How does a protein grip a surface where exposed nonpolar side chains on a helix lie beside loops rich in charges and backbone polar groups? That is the problem posed by this site on the adenylate kinase homolog MTH_1663 of Methanothermobacter thermautotrophicus.

Target sequence: MKGVPRTVAVVGVPGTGKTTVCRILSGMVRHTYINYGELMLRVAGEWNLAETLEDLFKLPMDQQHLIWLEAAHRIRRLDYVLMDLHGLDRSPLGYLISLPVDIISPDIIVILESDPQSILWRRMADSKMRVRESLESLREHMEMLRTSMFVCSAVLGSVVSIVENHDPEEAALDILGIIEAAWAGDTTP

Starting nanobody (VHH): DVQLVESGGGLVQPGGSLRLSCAASGFTFSRYSMGWFRQAPGKEREFIGAIRPNGDSTFYAVSEKGRFTISRDNSKNTLYLQMNSLRPEDTAVYYCAAIEDVDGDGEIKEYWGQGTLVTVSS

Predicted complex (target, then binder):
Amino acid sequence: MKGVPRTVAVVGVPGTGKTTVCRILSGMVRHTYINYGELMLRVAGEWNLAETLEDLFKLPMDQQHLIWLEAAHRIRRLDYVLMDLHGLDRSPLGYLISLPVDIISPDIIVILESDPQSILWRRMADSKMRVRESLESLREHMEMLRTSMFVCSAVLGSVVSIVENHDPEEAALDILGIIEAAWAGDTTP
Amino acid sequence: DVQLVESGGGLVQPGGSLRLSCAASGFTFSRYSMGWFRQAPGKEREFIGAIRPNGDSTFYAVSEKGRFTISRDNSKNTLYLQMNSLRPEDTAVYYCAAIEDVDGDGEIKEYWGQGTLVTVSS
Repeated sequence: MKGVPRTVAVVGVPGTGKTTVCRILSGMVRHTYINYGELMLRVAGEWNLAETLEDLFKLPMDQQHLIWLEAAHRIRRLDYVLMDLHGLDRSPLGYLISLPVDIISPDIIVILESDPQSILWRRMADSKMRVRESLESLREHMEMLRTSMFVCSAVLGSVVSIVENHDPEEAALDILGIIEAAWAGDTTP
Repeated sequence: DVQLVESGGGLVQPGGSLRLSCAASGFTFSRYSMGWFRQAPGKEREFIGAIRPNGDSTFYAVSEKGRFTISRDNSKNTLYLQMNSLRPEDTAVYYCAAIEDVDGDGEIKEYWGQGTLVTVSS
């Protein structure tokens, strides 16, 4: 046990409402809120490599990896972090775990989920989404994310929780409850 | 302030047709994607399809098999669902939804109507 939860990772496939829930939650906790993609873009901008996420993901893979590593190292230096990331990405070659487990050791991993029909609706409304995933493919992605995060927890010793996002305020309160339960357990004699 | 009000539901015989409407107010209709959902008793809510803000692109979920047509009239702030060749399994509450374009990692801003009941009696 690493004591009071310092690092909370909220993961989920695109379209689950992660950013909405995390911004609400950030107003309720001491943790510094970090969106991993935004931090990567800040690093890329500082290194004069890219000014948009679109351009960042066109960079050679080794440069993308260096940016990703630098973001992880910056997060590691923070005392209390609420971080927002996918956790598992799809590529033409297969699935890639996007949680930097060799640098960051989350105390709690929260898998945020929404109704798959709602996720498809949000993705189809997203003007940046070029490839439309079938319902079956989305369900597979969500199942693989769960499996991947439990594998990460076995390596890291993290607690894994699943939170359903039916309403962003309620989801944020559910995550807060998980954080507070871990805190209370750690401080109880 | 934001309202989405569905209308046009009712009782229809199998093989019949209905046109549902969704009147929108309280936001700039022409800036939002619009969509239809339905929920049959005891079932999960099902996405039917969506239409982009300017009406030039529509998307339909696999299950409708070409029987449903989504359209919009931005001058009337109204979304439509034309349903043909109706079957008893189309019996459901039909919901209108609106969503502002999601900027990748951005916050989701979406609104829902209260629904209109469609009953297809066998």

The structures, and every verdict on whether a change helps, harms or preserves binding, are computed rather than measured. Numbering runs sequentially along each chain and follows no antibody scheme.

We begin with M34->S in the binder's CDR1, where methionine only grazes target W121. Relative to the starting design, this replacement makes an equivalent predicted binder. Serine is just as marginal a contact, which probably explains the tolerance despite some reshuffling nearby. M34 stays.

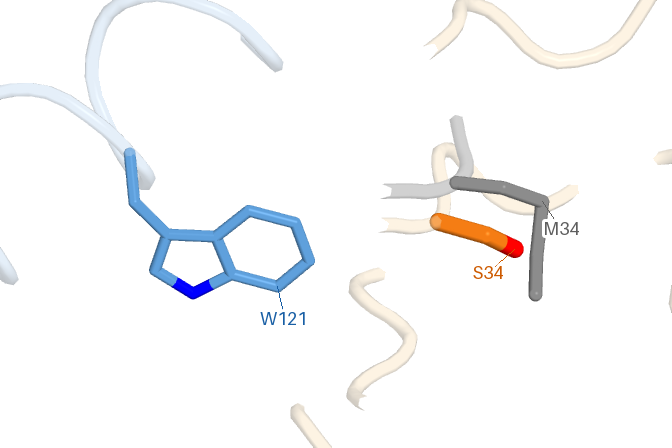
M34->S beside target W121, with the old side chain gray, the new one orange and target residues blue. In every panel, a dashed line is a polar contact in that particular model; a bond that most other predictions lack is treated as absent in the text.

The next variant combines D101->N and G106->S in CDR3. D101 hydrogen-bonds to target S127 but sits near the like charge of target D126, while G106 brushes target T19. In silico, the pair should lower affinity. N101 rests against D126 without the bonds to S127, and S106 adds little. Losing those bonds may contribute, but the replacements are not tested separately, and neither is kept.

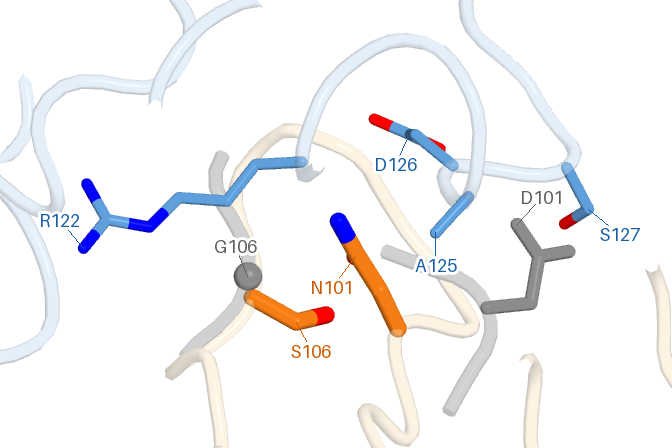
D101->N and G106->S, with target R122, A125, D126 and S127.

Now consider S33->Y in CDR1 with A98->V in CDR3. S33 lies against target A125, and A98 hardly reaches target W121. In this variant, the modelled bond with the target is far weaker than in the starting design. No reliable pose emerges. Crowding by either larger side chain is plausible, but there are no contacts to confirm it, and both are discarded.

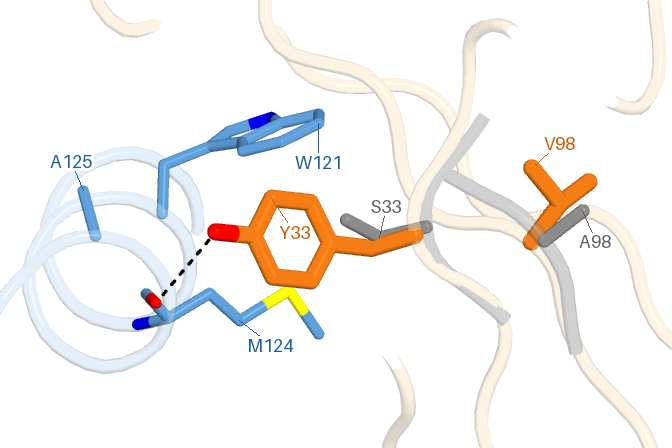
S33->Y and A98->V near target W121, M124 and A125, with the old binder laid onto the new pose.

Another CDR3 variant pairs I99->G with D101->H. I99 contacts target W121 and R122, and D101 bonds to target S127 next to the acidic D126. With these replacements, the binder is predicted to bind more avidly. The pose shifts: G99 makes only glancing contact, H101 touches and hydrogen-bonds to D126, and binder A50 and R52 settle against target M124. Removing bulk may let the helix reseat, and histidine may relieve charge repulsion, though neither can be credited alone. Both are carried forward in the best design so far.

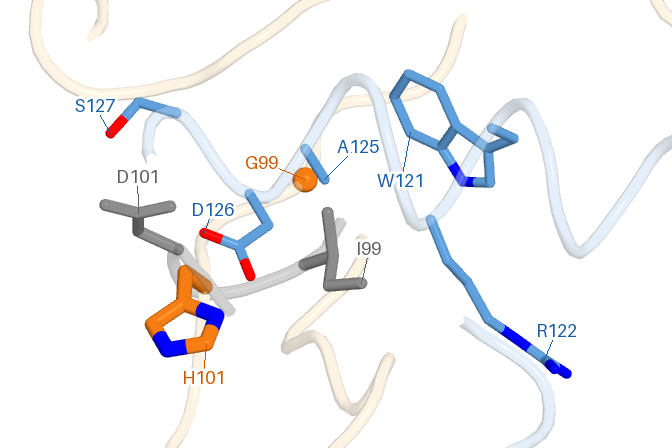
I99->G and D101->H, with target W121, R122, A125, D126 and S127.

In CDR2, take R52->N with F59->L. R52 hydrogen-bonds to the target backbone at R123, M124, D126, S127 and M129, while F59 covers target M124 and V131. Benchmarked against the best design so far, the variant ranks about equally for predicted binding. N52 scarcely meets M124, and L59 lies on target L120. New contacts from binder S33 to M124 and binder V62 to target Q117 may offset the losses. The pair is not adopted.

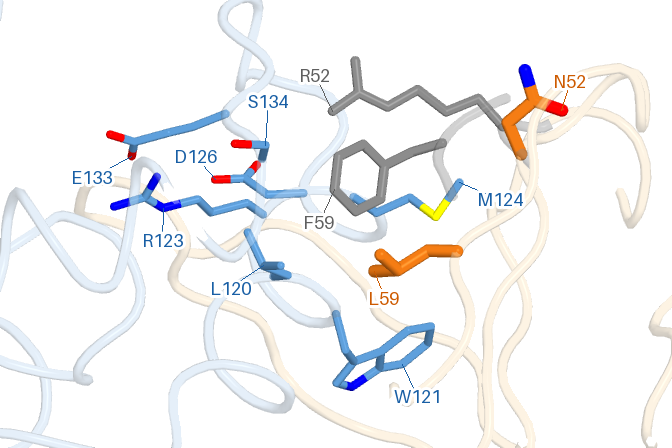
R52->N and F59->L, with target residues including L120, W121, R123, M124 and D126.

R52->L alters that same backbone-binding arginine on its own. Against the best design so far, this variant loses on computed affinity. Leucine touches target A125 and S127, but its side chain cannot donate hydrogen bonds. That loss probably matters here, although the preceding variant suggests it can be compensated in another setting. R52 stays.

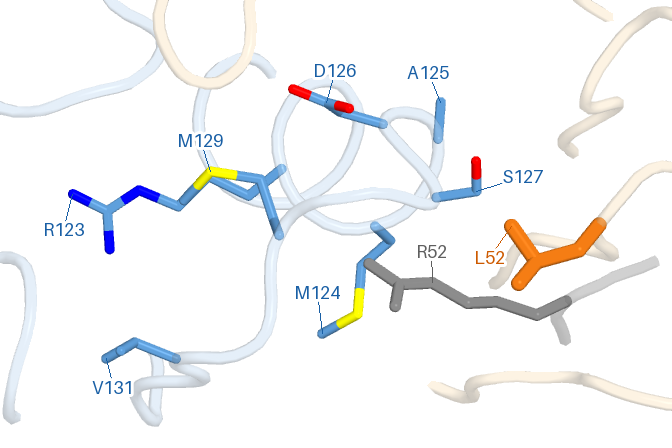
R52->L, with target R123, M124, A125, D126, S127 and M129.

D105->R reverses the charge of a CDR3 residue that rests on target P14. Relative to the best design so far, it makes an equivalent binder in the model. Arginine forms a salt bridge with target E38 and a backbone hydrogen bond with target G15, but also approaches the target's positive R23. Gains and costs may cancel, and D105 remains.

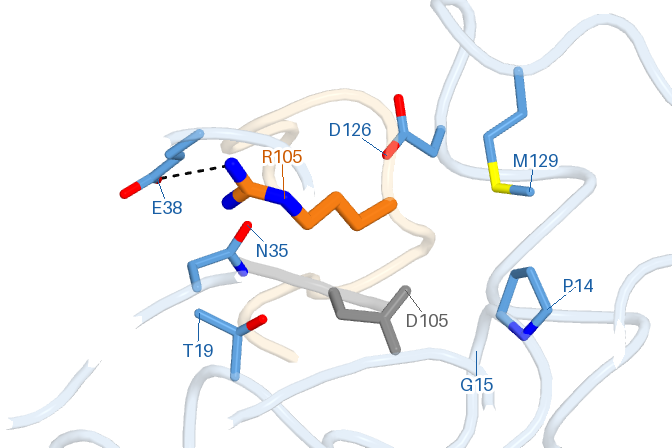
D105->R, with target residues including P14, G15, E38 and D126.

H101->Y replaces the CDR3 histidine that hydrogen-bonds to target D126. In silico, this should lower affinity. Tyrosine bonds to target W121 and spreads over W121, R122, A125 and D126, but the pose shifts, and binder A50 and R52 lose their packing against target M124. The larger ring seems to gain local contacts at its neighbours' expense, so H101 is retained.

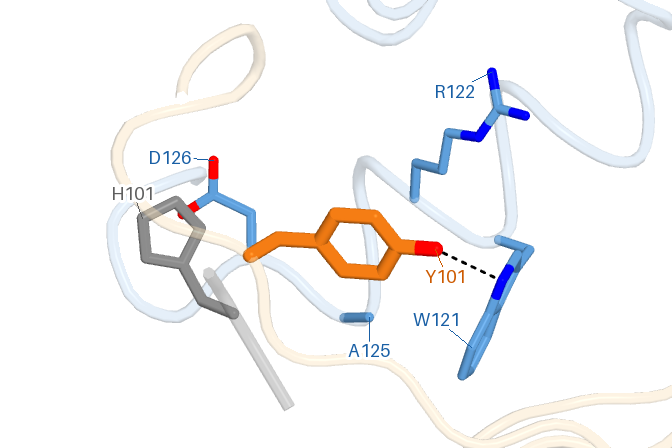
H101->Y, with target W121, R122, A125 and D126.

I51->Y changes a CDR2 residue that only skims target M124. In this variant, the bond with the target is expected to be about as strong as in the best design so far. Tyrosine finds no consistent partner, suggesting that this position contributes little directly, even though contacts appear elsewhere. I51 stays.

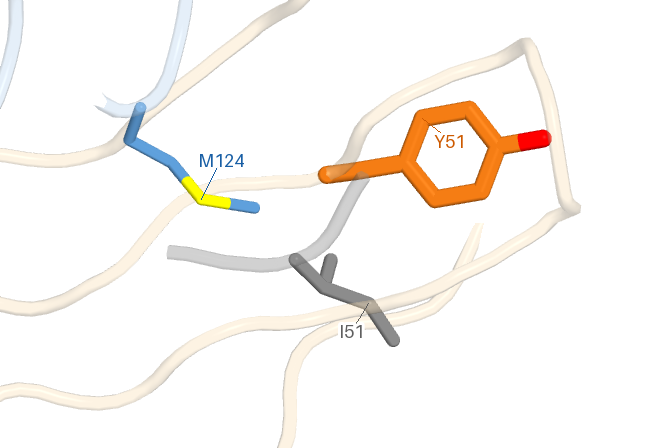
I51->Y, with target M124.

D105->L puts a nonpolar side chain where the CDR3 aspartate meets target P14. With it, the binder may well bind just as before, according to the model. L105 hydrogen-bonds to target T20 through its backbone, while binder E107 loses its bond to T20 and binder H101 its bond to target D126. The loop appears to trade one set of contacts for another, and leucine is not kept.

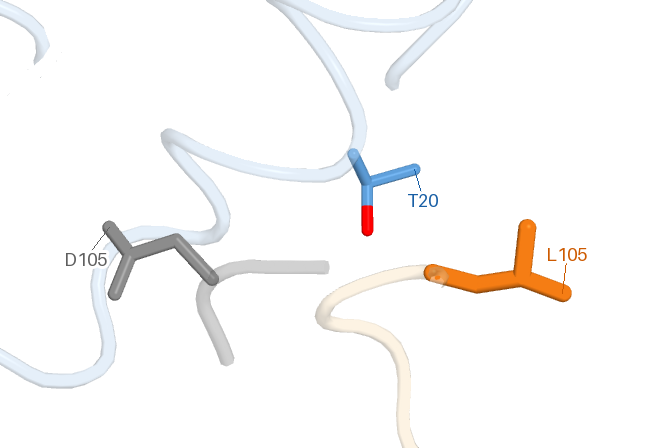
D105->L near target T20, with the old binder laid onto the new pose.

S57->F enlarges a CDR2 residue at the fringe of target M124. Benchmarked against the best design so far, the variant ranks higher for predicted binding. The ring lies across target M124 and V131, with other contacts unchanged. It probably buries nonpolar surface that serine could not reach, without displacing anything. F57 joins the best design so far.

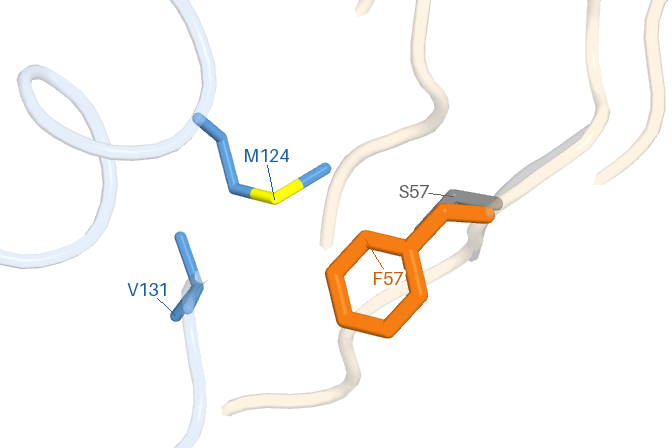
S57->F, with target M124 and V131.

G35->L adds a side chain in CDR1, where glycine lightly touches target W121. Against the best design so far, the variant loses heavily on predicted affinity. The model finds no dependable pose. A likely explanation is that the absence of a side chain leaves room for the tryptophan, and leucine fills that room. G35 stays.

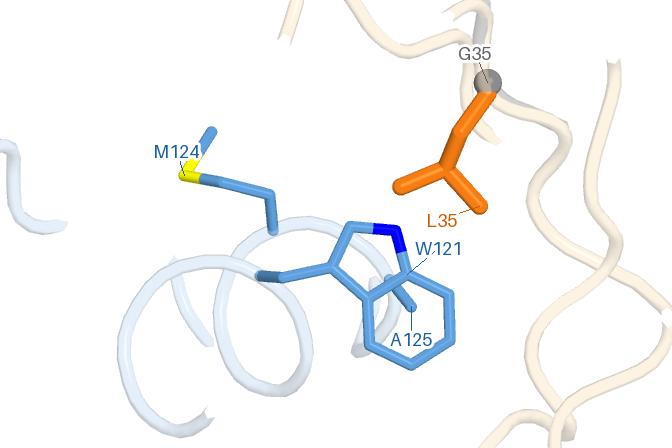
G35->L near target W121, M124 and A125, with the old binder laid onto the new pose.

D103->Y replaces a CDR3 aspartate that forms a salt bridge with target R23. Relative to the best design so far, it gives an equivalent predicted binder. Tyrosine hydrogen-bonds to R23 and lies along target T19, T20 and R23, while binder F57 loses contact with target V131. These changes may balance, and tyrosine is not adopted.

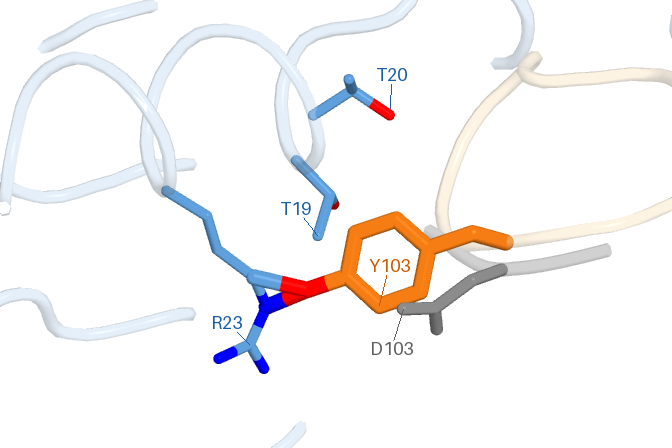
D103->Y, with target T19, T20 and R23.

D103->S exchanges the same salt-bridging aspartate for a small, neutral residue. In silico, this should raise affinity. Serine makes no lasting contact with the target, and nothing is gained elsewhere, so the contacts do not explain the result. A salt bridge seen in a model is evidently not always worth preserving. S103 is carried forward.

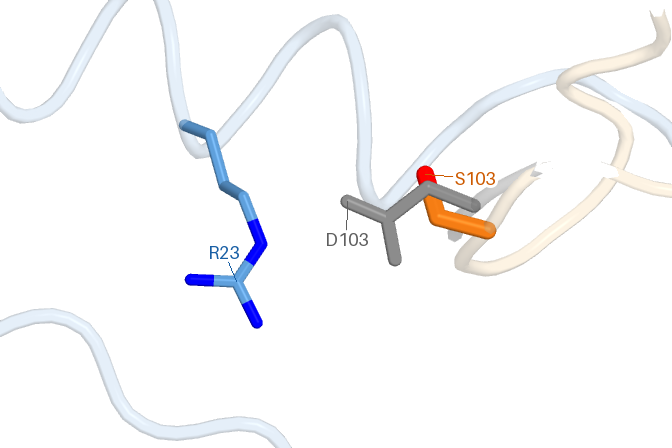
D103->S, with target R23.

Next, S33->N in CDR1 accompanies D105->R in CDR3. S33 now hydrogen-bonds to the backbone of target M124, while D105 engages the target's P14, G15 and G17 and forms a salt bridge with its K18. In this variant, the computed bond with the target is far weaker than in the best design so far. No trustworthy pose results. Position 33 is suspect, since both variants enlarging it fare badly. However, D105 has acquired contacts since arginine was tolerated there, so either replacement could be responsible. Neither is kept.

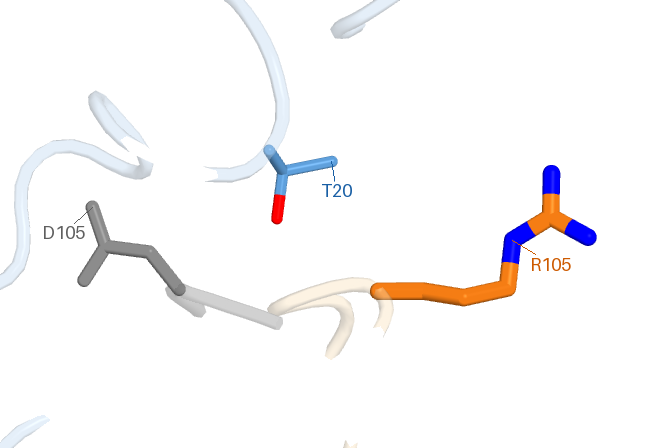
D105->R near target T20, with the old binder laid onto the new pose.

G99->Y places an aromatic ring where the CDR3 glycine just brushes target W121 and A125. With it, the binder is predicted to bind far less avidly. The complex cannot be placed with confidence, so we can only infer that tyrosine obstructs the helix in a space that once accommodated isoleucine. G99 stays.

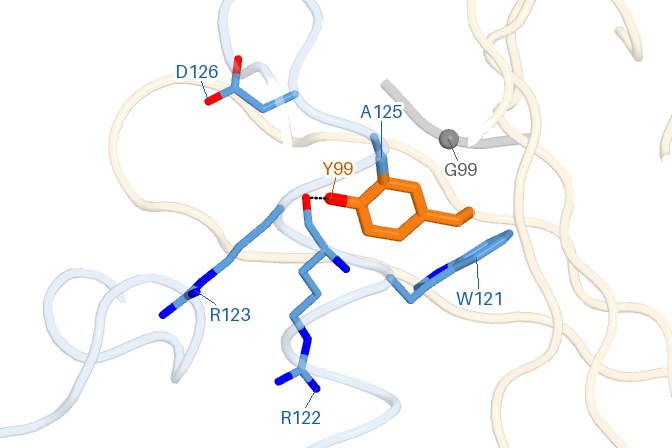
G99->Y, with target W121, R122, R123, A125 and D126.

The best design overall carries S57->F, I99->G, D101->H and D103->S. Its predicted binding is far better than that of the starting design, and its interface is modelled with confidence.

Final sequence: DVQLVESGGGLVQPGGSLRLSCAASGFTFSRYSMGWFRQAPGKEREFIGAIRPNGDFTFYAVSEKGRFTISRDNSKNTLYLQMNSLRPEDTAVYYCAAGEHVSGDGEIKEYWGQGTLVTVSS

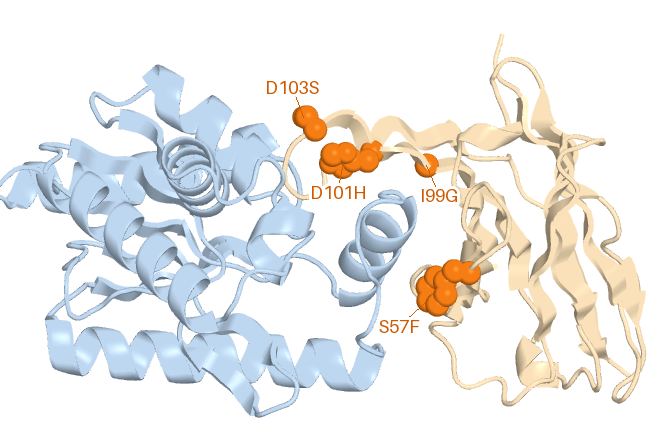
The whole final complex, with the target pale blue, the binder pale orange and side chains that differ from the start as orange spheres.

What, then, does this target want? The predictions favor a nonpolar cradle for its helix. Binder F37, F47, A50, A97 and I108 surround target W121, and binder E110 hydrogen-bonds to it, although none of these positions is varied here. Beside them, the aromatic binder residues F57 and F59 cover target M124 and V131. The cradle also seems to need space, with glycine at binder positions 35 and 99 and probably a small residue such as serine at 33.

Around this core, the predictions favor a hydrogen-bond donor such as arginine at binder position 52, facing the target backbone where the helix ends, along with histidine at 101 beside target D126 and a small, neutral serine at 103. Binder D105 pairs with target K18, though this position accepts other residues in an earlier design. The things to avoid are bulk at 35 and 99, tyrosine at 101, leucine alone at 52, and probably any enlargement at 33. Added bulk pays in these models where it covers exposed nonpolar surface and leaves the rest of the interface in place.